Side-chain replacements in a minibinder against a death-on-curing toxin

A phenylalanine on one of the target's helices offered its broad, nonpolar ring to the binder, with acidic side chains close by. The target was a death-on-curing family toxin from a type II toxin-antitoxin system, and the binder was a helical miniprotein of 65 residues. All structures and effects on binding were computed with a model that scored the interface, and none was measured.

Target sequence: MIYFTEAEILYFHDRVLAQFGGTPGVRDRGLLRSALEQPAMSVFGQETHPTPELKAAAYLYHLARNHPFIDGNKRTAYTAMALFLRLNAIRFQANEDELFDLTLAVANGQMSKAEIAMWIAERR

Starting binder sequence: QEVSDNSEEGIRSGIRYAKKLVEIAELLDEDVEEEELEEEFEFVKELIPILKRLKKRMKRHGKNQ

Here is the predicted structure of the unmutated complex.
Amino acid sequence: MIYFTEAEILYFHDRVLAQFGGTPGVRDRGLLRSALEQPAMSVFGQETHPTPELKAAAYLYHLARNHPFIDGNKRTAYTAMALFLRLNAIRFQANEDELFDLTLAVANGQMSKAEIAMWIAERR
Amino acid sequence: QEVSDNSEEGIRSGIRYAKKLVEIAELLDEDVEEEELEEEFEFVKELIPILKRLKKRMKRHGKNQ
């Protein structure tokens, strides 16, 4: 499984803001690192997120919830999740309205990582 | 034009952008020529080399076929 580096996430965040605006900057570098460590995390040799869907859910959840950037947290979180899945050869089907609702619900604390992973798995 | 992450259009535009990145990644698997990708995805053409580098990194980490 291939994971994003901090530099790659910062680059995608920068590109999102360059295209669509928003206040640039990292609000909290520690929260950014914390969010990016989650997808690959293991405890006692057991992955905390054992499926690709859970790993993708961890990107969306922790980036949107930790709020590491001044702006663009939701956009970057969704981008990380979607691109992670595709680069690991996993496709899912959802229209823009469904993706908007997912992103907003996660950002508002209304979905767990398990619920996000199920949402993805149902659309494979 | 500035679009906040707190607005509906800010989120939707970000989703559209991410979907274009996914399309590029798919087309790179199909051996589509880079020039054709750059023409179709001119809006985000600077991202094509980054996606190619990411895909190379994936192959080196043991995606055996």

The binder met the toxin mainly through its opening loop and its first and third helices, with the first helix lying against that ring, target Phe100. Each variant was made from the working design, the best so far, and compared with it.

Replacing binder Ile15 with Ala made predicted binding weaker. From the first helix, the isoleucine had rested against target Tyr78, Leu99 and Phe100. Alanine kept Tyr78 and Leu99 but no longer reached Phe100. New hydrogen bonds appeared, including one from its backbone to Tyr78, but they apparently could not make up for the lost nonpolar bulk.

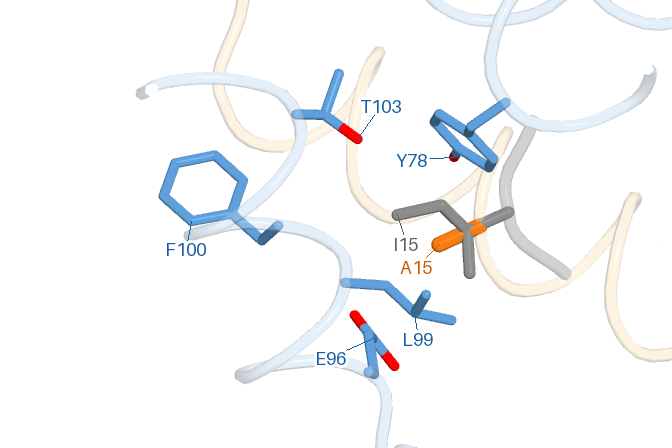
Binder Ile15 to Ala near target Tyr78, Leu99 and Phe100, with the old side chain in gray, the new one in orange and target residues in blue. In every panel, a dashed line is a polar contact in that particular model; some don't hold up in repeat predictions, and the text doesn't count them.

Binder Glu46 to Asp left computed binding about level. The shorter acid preserved the salt bridge from the third helix to target Arg15, and its backbone gained a hydrogen bond to target Tyr11. Either length of acid seemed to serve, and the working design kept its glutamate.

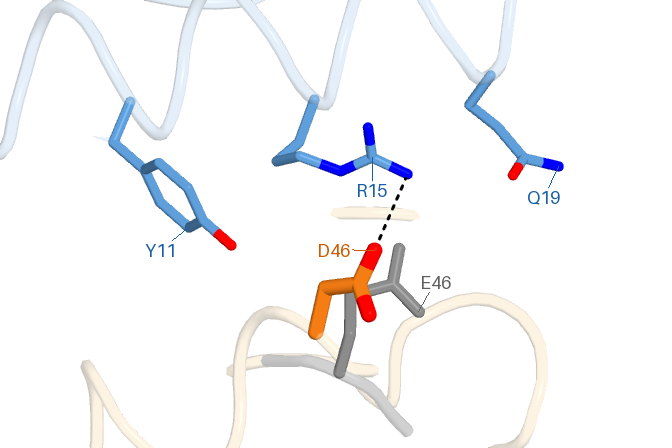
Binder Glu46 to Asp beside target Tyr11, Arg15 and Gln19.

In the binder's opening loop, Asp5 to Glu also ranked about the same. Aspartate had formed hydrogen bonds to the backbone of target Asn73, Lys74 and Arg75 and a salt bridge with Arg75, while sitting near the like charge of target Asp71. Glutamate kept those hydrogen bonds but lost both the salt bridge and the close approach to Asp71, changes that may have offset each other.

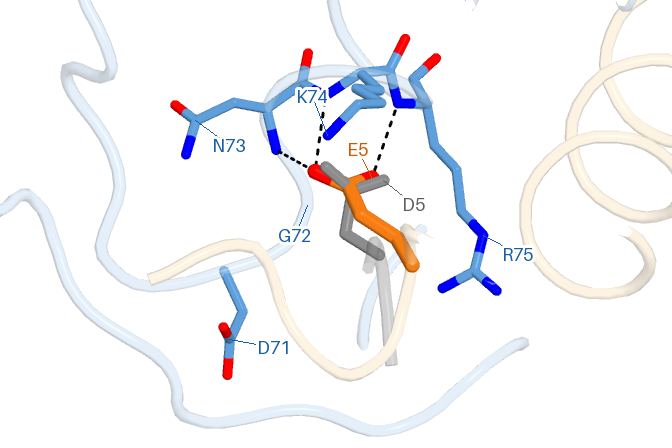
Binder Asp5 to Glu with the target stretch from Asp71 to Arg75.

Changing binder Phe43 to Tyr made little difference by the score. The phenylalanine, in a loop, had leaned on target Gln19, whereas tyrosine only grazed it. Elsewhere, binder Asp5 gained a salt bridge with target Lys74. The ring's contact with Gln19 probably contributed little.

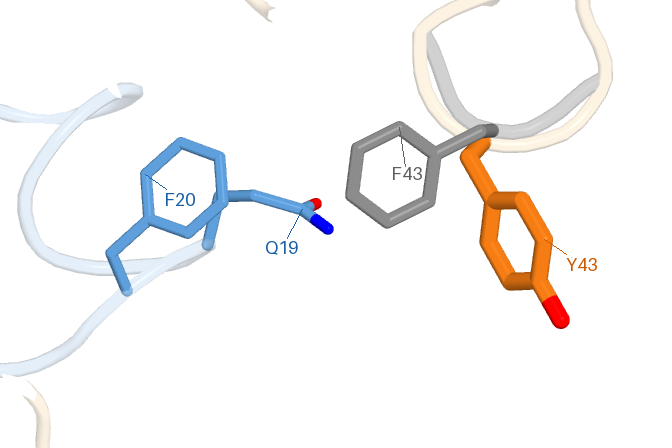
Binder Phe43 to Tyr near target Gln19 and Phe20.

A variant combining Ile11 to Val and Ala18 to Leu, both in the binder's first helix, came out behind in the prediction. Ile11 had touched target Lys74, Phe100 and Thr103, and of these the smaller valine retained only Phe100. Leu18 added target Ala82 and Leu83 to alanine's contacts with Tyr78 and Thr79, while binder Val22 lost touch with Ala82. Thinner packing at position 11 or crowding at position 18 could have been responsible.

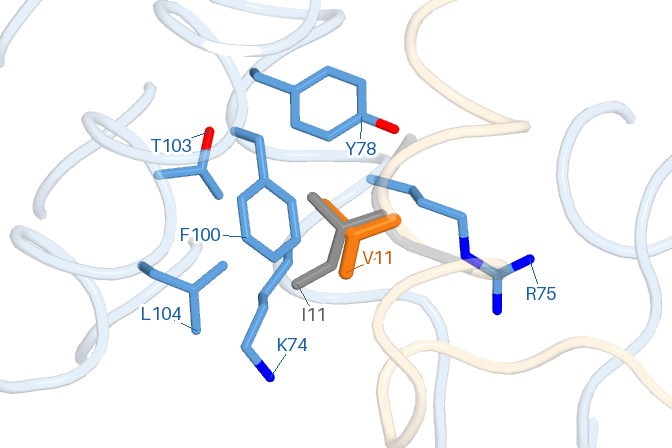
Binder Ile11 to Val among target Lys74, Tyr78, Phe100 and Thr103.

With binder Arg12 to Trp and Ala18 to Leu together, computed binding went down sharply. Arg12 had lain against target Phe100 and formed salt bridges with target Glu96 and Asp97, which tryptophan could not supply. The model found no reliable placement for this variant, so its new contacts were unknown. Lost charge pairing was a plausible cause, although the larger residue at position 18 may have contributed.

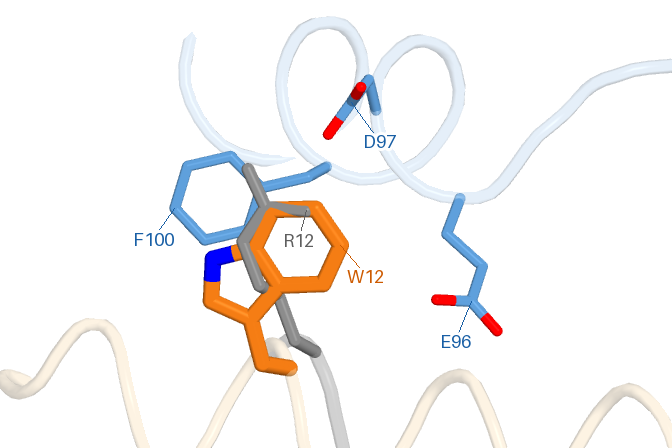
Binder Arg12 to Trp beside target Glu96, Asp97 and Phe100.

Binder Val3 to Glu with Arg12 to Glu ranked far worse. The backbone of Val3 had made hydrogen bonds to target Phe20 and Arg75, and Arg12 had faced the target's acidic Glu96 and Asp97. An acid at position 12 would be expected to turn attraction into repulsion. The modelled complex was too uncertain to confirm that, and the share due to position 3 was unknown.

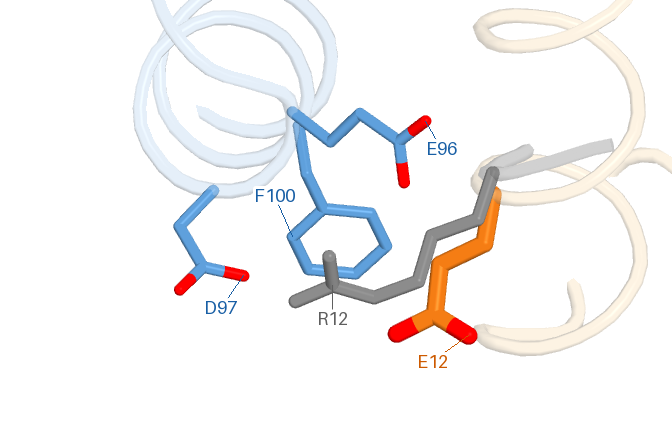
Binder Arg12 to Glu with target Glu96, Asp97 and Phe100.

Pairing binder Asn6 to Glu with Ile11 to Pro gave much weaker predicted binding. Asn6 had only brushed target Lys74 from the loop, while Ile11 had nestled between Lys74, Phe100 and Thr103. No trustworthy arrangement of the complex emerged. Proline lacks the backbone hydrogen used in helical bonding, so it may have disturbed the first helix as well as its packing, though it was never tested alone.

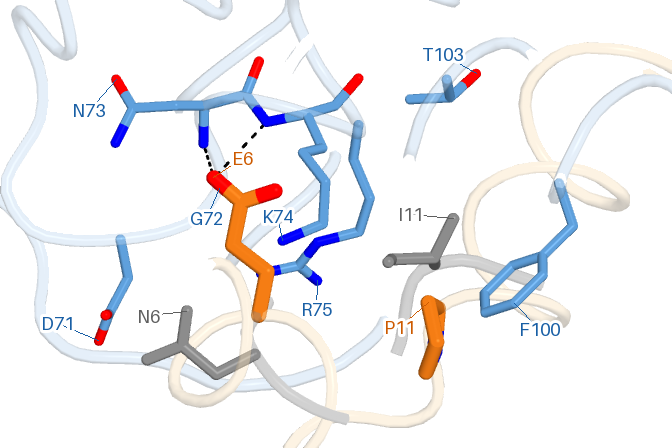
Binder Asn6 to Glu and Ile11 to Pro near target Asp71, Lys74, Phe100 and Thr103.

Toward the end of the binder's third helix, Arg57 to Lys and Met58 to Lys left the ranking essentially unchanged. The arginine's salt bridge with target Glu8 and hydrogen bond to the backbone of target Tyr3 both disappeared. Lys58 kept the methionine's contact with target Ile2 but lost Leu87. This end of the interface appeared tolerant.

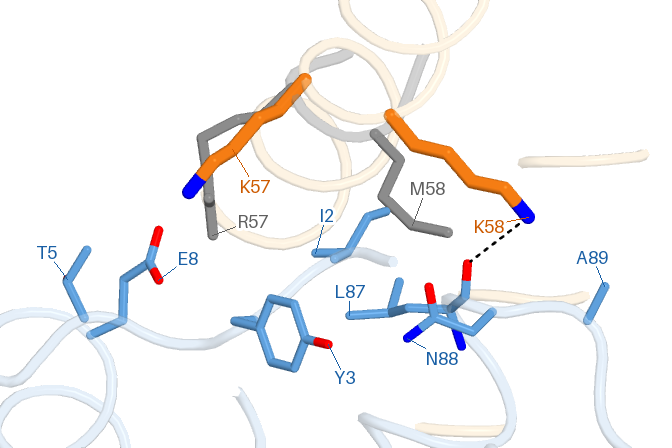
Binder Arg57 to Lys and Met58 to Lys near target Ile2, Tyr3, Glu8 and Leu87.

Binder Asp5 to Thr came out about even in the prediction. Threonine simply rested against target Asp71, giving up the aspartate's hydrogen bonds and its salt bridge with target Arg75. Relief of the repulsion from Asp71 may have compensated. Like the glutamate variant, this suggested that the elaborate polar network around Asp5 offered little net benefit.

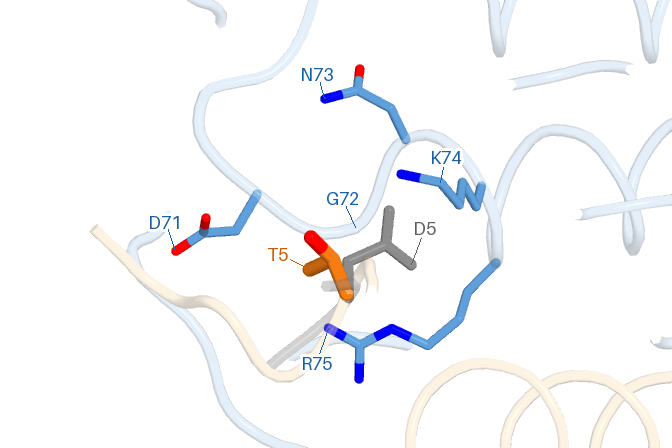
Binder Asp5 to Thr alongside target Asp71, Gly72, Asn73, Lys74 and Arg75.

The variant with binder Asp29 to His and Glu46 to Ser was inferior by the score. Asp29 had paired with target Arg86, and Glu46 with target Arg15. Histidine made no lasting contact, and serine offered only a backbone hydrogen bond to target Tyr11. Removing acids from beside both arginines was the likely cost, though it could not be divided between the replacements.

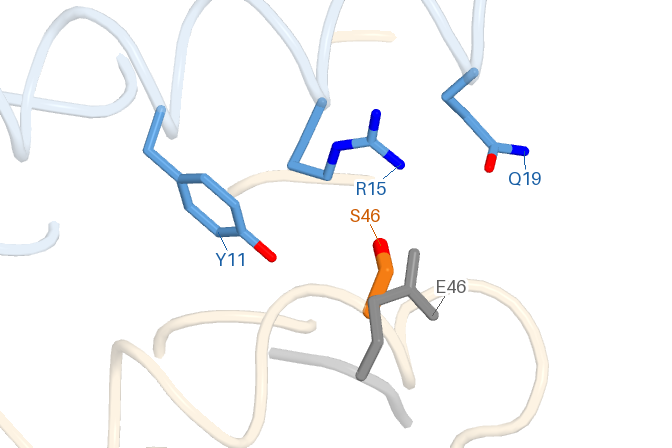
Binder Glu46 to Ser near target Tyr11, Arg15 and Gln19.

Computed binding held roughly steady when binder Gly10 was changed to Gln. Glycine had scarcely reached target Arg75 from the first helix, whereas glutamine lay against both Arg75 and target Phe20. Binder Asp5 meanwhile lost its packing against Arg75, so one contact may just have been traded for another. The starting sequence remained the working design.

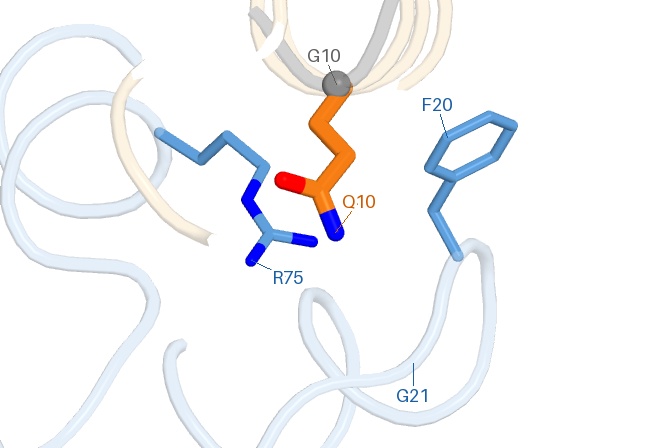
Binder Gly10 to Gln beside target Phe20, Gly21 and Arg75.

Replacing binder Leu47 with Glu made predicted binding far stronger. The leucine, in the third helix, had lain against target Tyr11 and Arg15 without answering the arginine's charge. Glutamate kept both contacts and added a salt bridge with Arg15. It probably suited the spot because its carbon stem could still pack while its tip paired with the arginine. Elsewhere, binder Tyr17 reached target Thr79, and the backbone of binder Phe43 bonded to target Gln19. This variant became the working design.

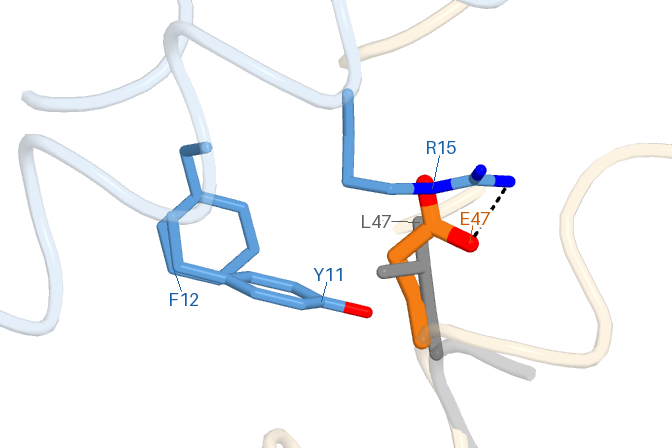
Binder Leu47 to Glu with target Tyr11, Phe12 and Arg15.

Binder Ala25 to Val together with Lys55 to Val came out ahead in the prediction. Alanine had hardly met target Arg86, and the larger valine settled against it from the first helix. Position 55, in the third helix, only skimmed target Leu87 before and after, while binder Leu51 gained contact with target Phe12. Fuller packing may have helped, as may removing a positive charge from the neighborhood of Arg86, but neither replacement was isolated. Both were carried forward.

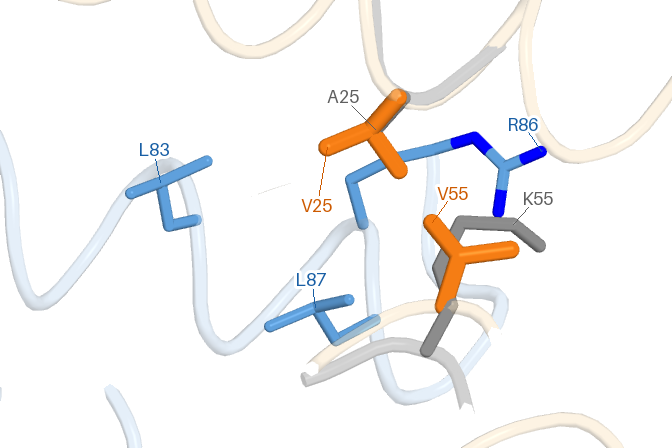
Binder Ala25 to Val and Lys55 to Val near target Leu83, Arg86 and Leu87.

Binder Asp29 to Ser with Glu46 to Met ranked on a par with the new working design and was not kept. Serine gave up the salt bridge with target Arg86, while methionine preserved the glutamate's packing against target Arg15 and its backbone hydrogen bond to target Tyr11. Losing both acids had been costly earlier, but Glu47 now paired with Arg15, which may have made the acid at position 46 dispensable. The substitutes also differed, so the comparison was imperfect.

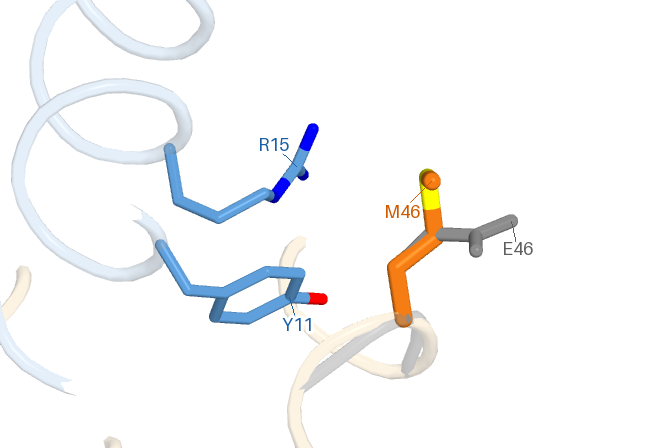
Binder Glu46 to Met beside target Tyr11 and Arg15.

With binder Phe43 to Asp and Gly62 to Arg, computed binding went up. The contacts did not explain why. Asp43 made the same backbone hydrogen bond to target Gln19 as the phenylalanine had. Arg62, where glycine had made no stable contact from the third helix, came near target Arg86, normally an unfavorable meeting of like charges. Both replacements entered the working design.

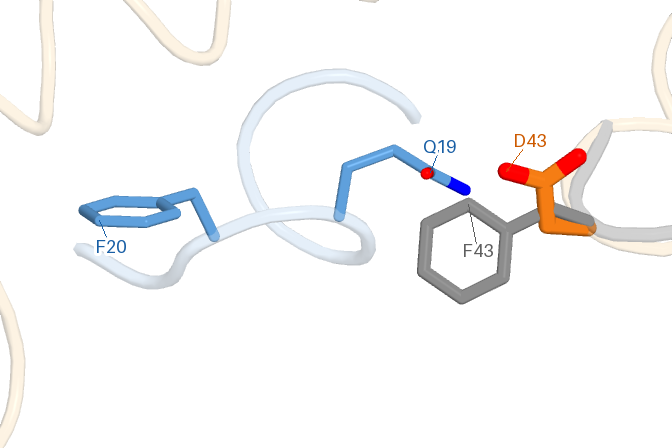
Binder Phe43 to Asp near target Gln19 and Phe20.

Binder Glu46 to Trp combined with Glu47 to Asp produced no clear change in predicted binding. Tryptophan lost the packing and salt bridge that Glu46 made with target Arg15 in this working design. Asp47 kept its own bridge to Arg15 and added a hydrogen bond to target Tyr11, again suggesting that an acid at position 47 was enough for this arginine. Neither replacement was retained.

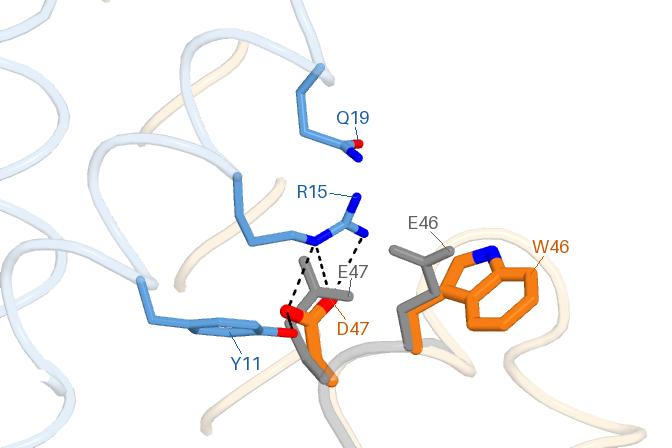
Binder Glu46 to Trp and Glu47 to Asp with target Tyr11, Arg15 and Gln19.

The best design overall carried Ala25 to Val, Phe43 to Asp, Leu47 to Glu, Lys55 to Val and Gly62 to Arg. It ranked far better than the start, and its interface was predicted with confidence.

Final binder sequence: QEVSDNSEEGIRSGIRYAKKLVEIVELLDEDVEEEELEEEFEDVKEEIPILKRLVKRMKRHRKNQ

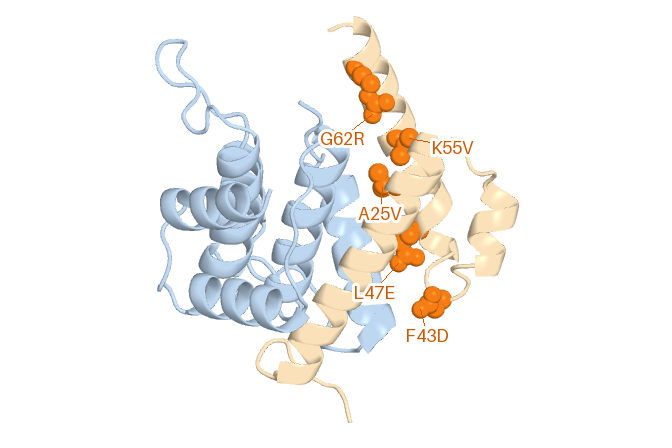
The whole final complex, with the target in pale blue, the binder in pale orange and side chains that differ from the start as orange spheres.

The predictions favored a binder that combined nonpolar packing with well-placed opposite charges. On the first helix, that meant a substantial hydrophobic side chain at position 15 against target Tyr78, Leu99 and Phe100. Paired replacements suggested, less directly, keeping isoleucine at 11, a small residue at 18 and arginine at 12 opposite target Glu96 and Asp97. On the third helix, the clearest preference was for an acid at 47 beside target Arg15. Binder Leu21, Ile50, Leu51 and Leu54 covered the nonpolar surface around target Phe12, though they were never varied. Valines at binder positions 25 and 55 were favored as a pair, as were Asp43 and Arg62.

Binder positions 5, 10, 57 and 58 tolerated the replacements tried, and position 46 accepted large uncharged side chains when 47 was acidic. The predictions argued against shrinking the side chains around target Phe100, against variants that put proline at 11 or removed the positive charge at 12, and against leaving target Arg15 without an acidic partner.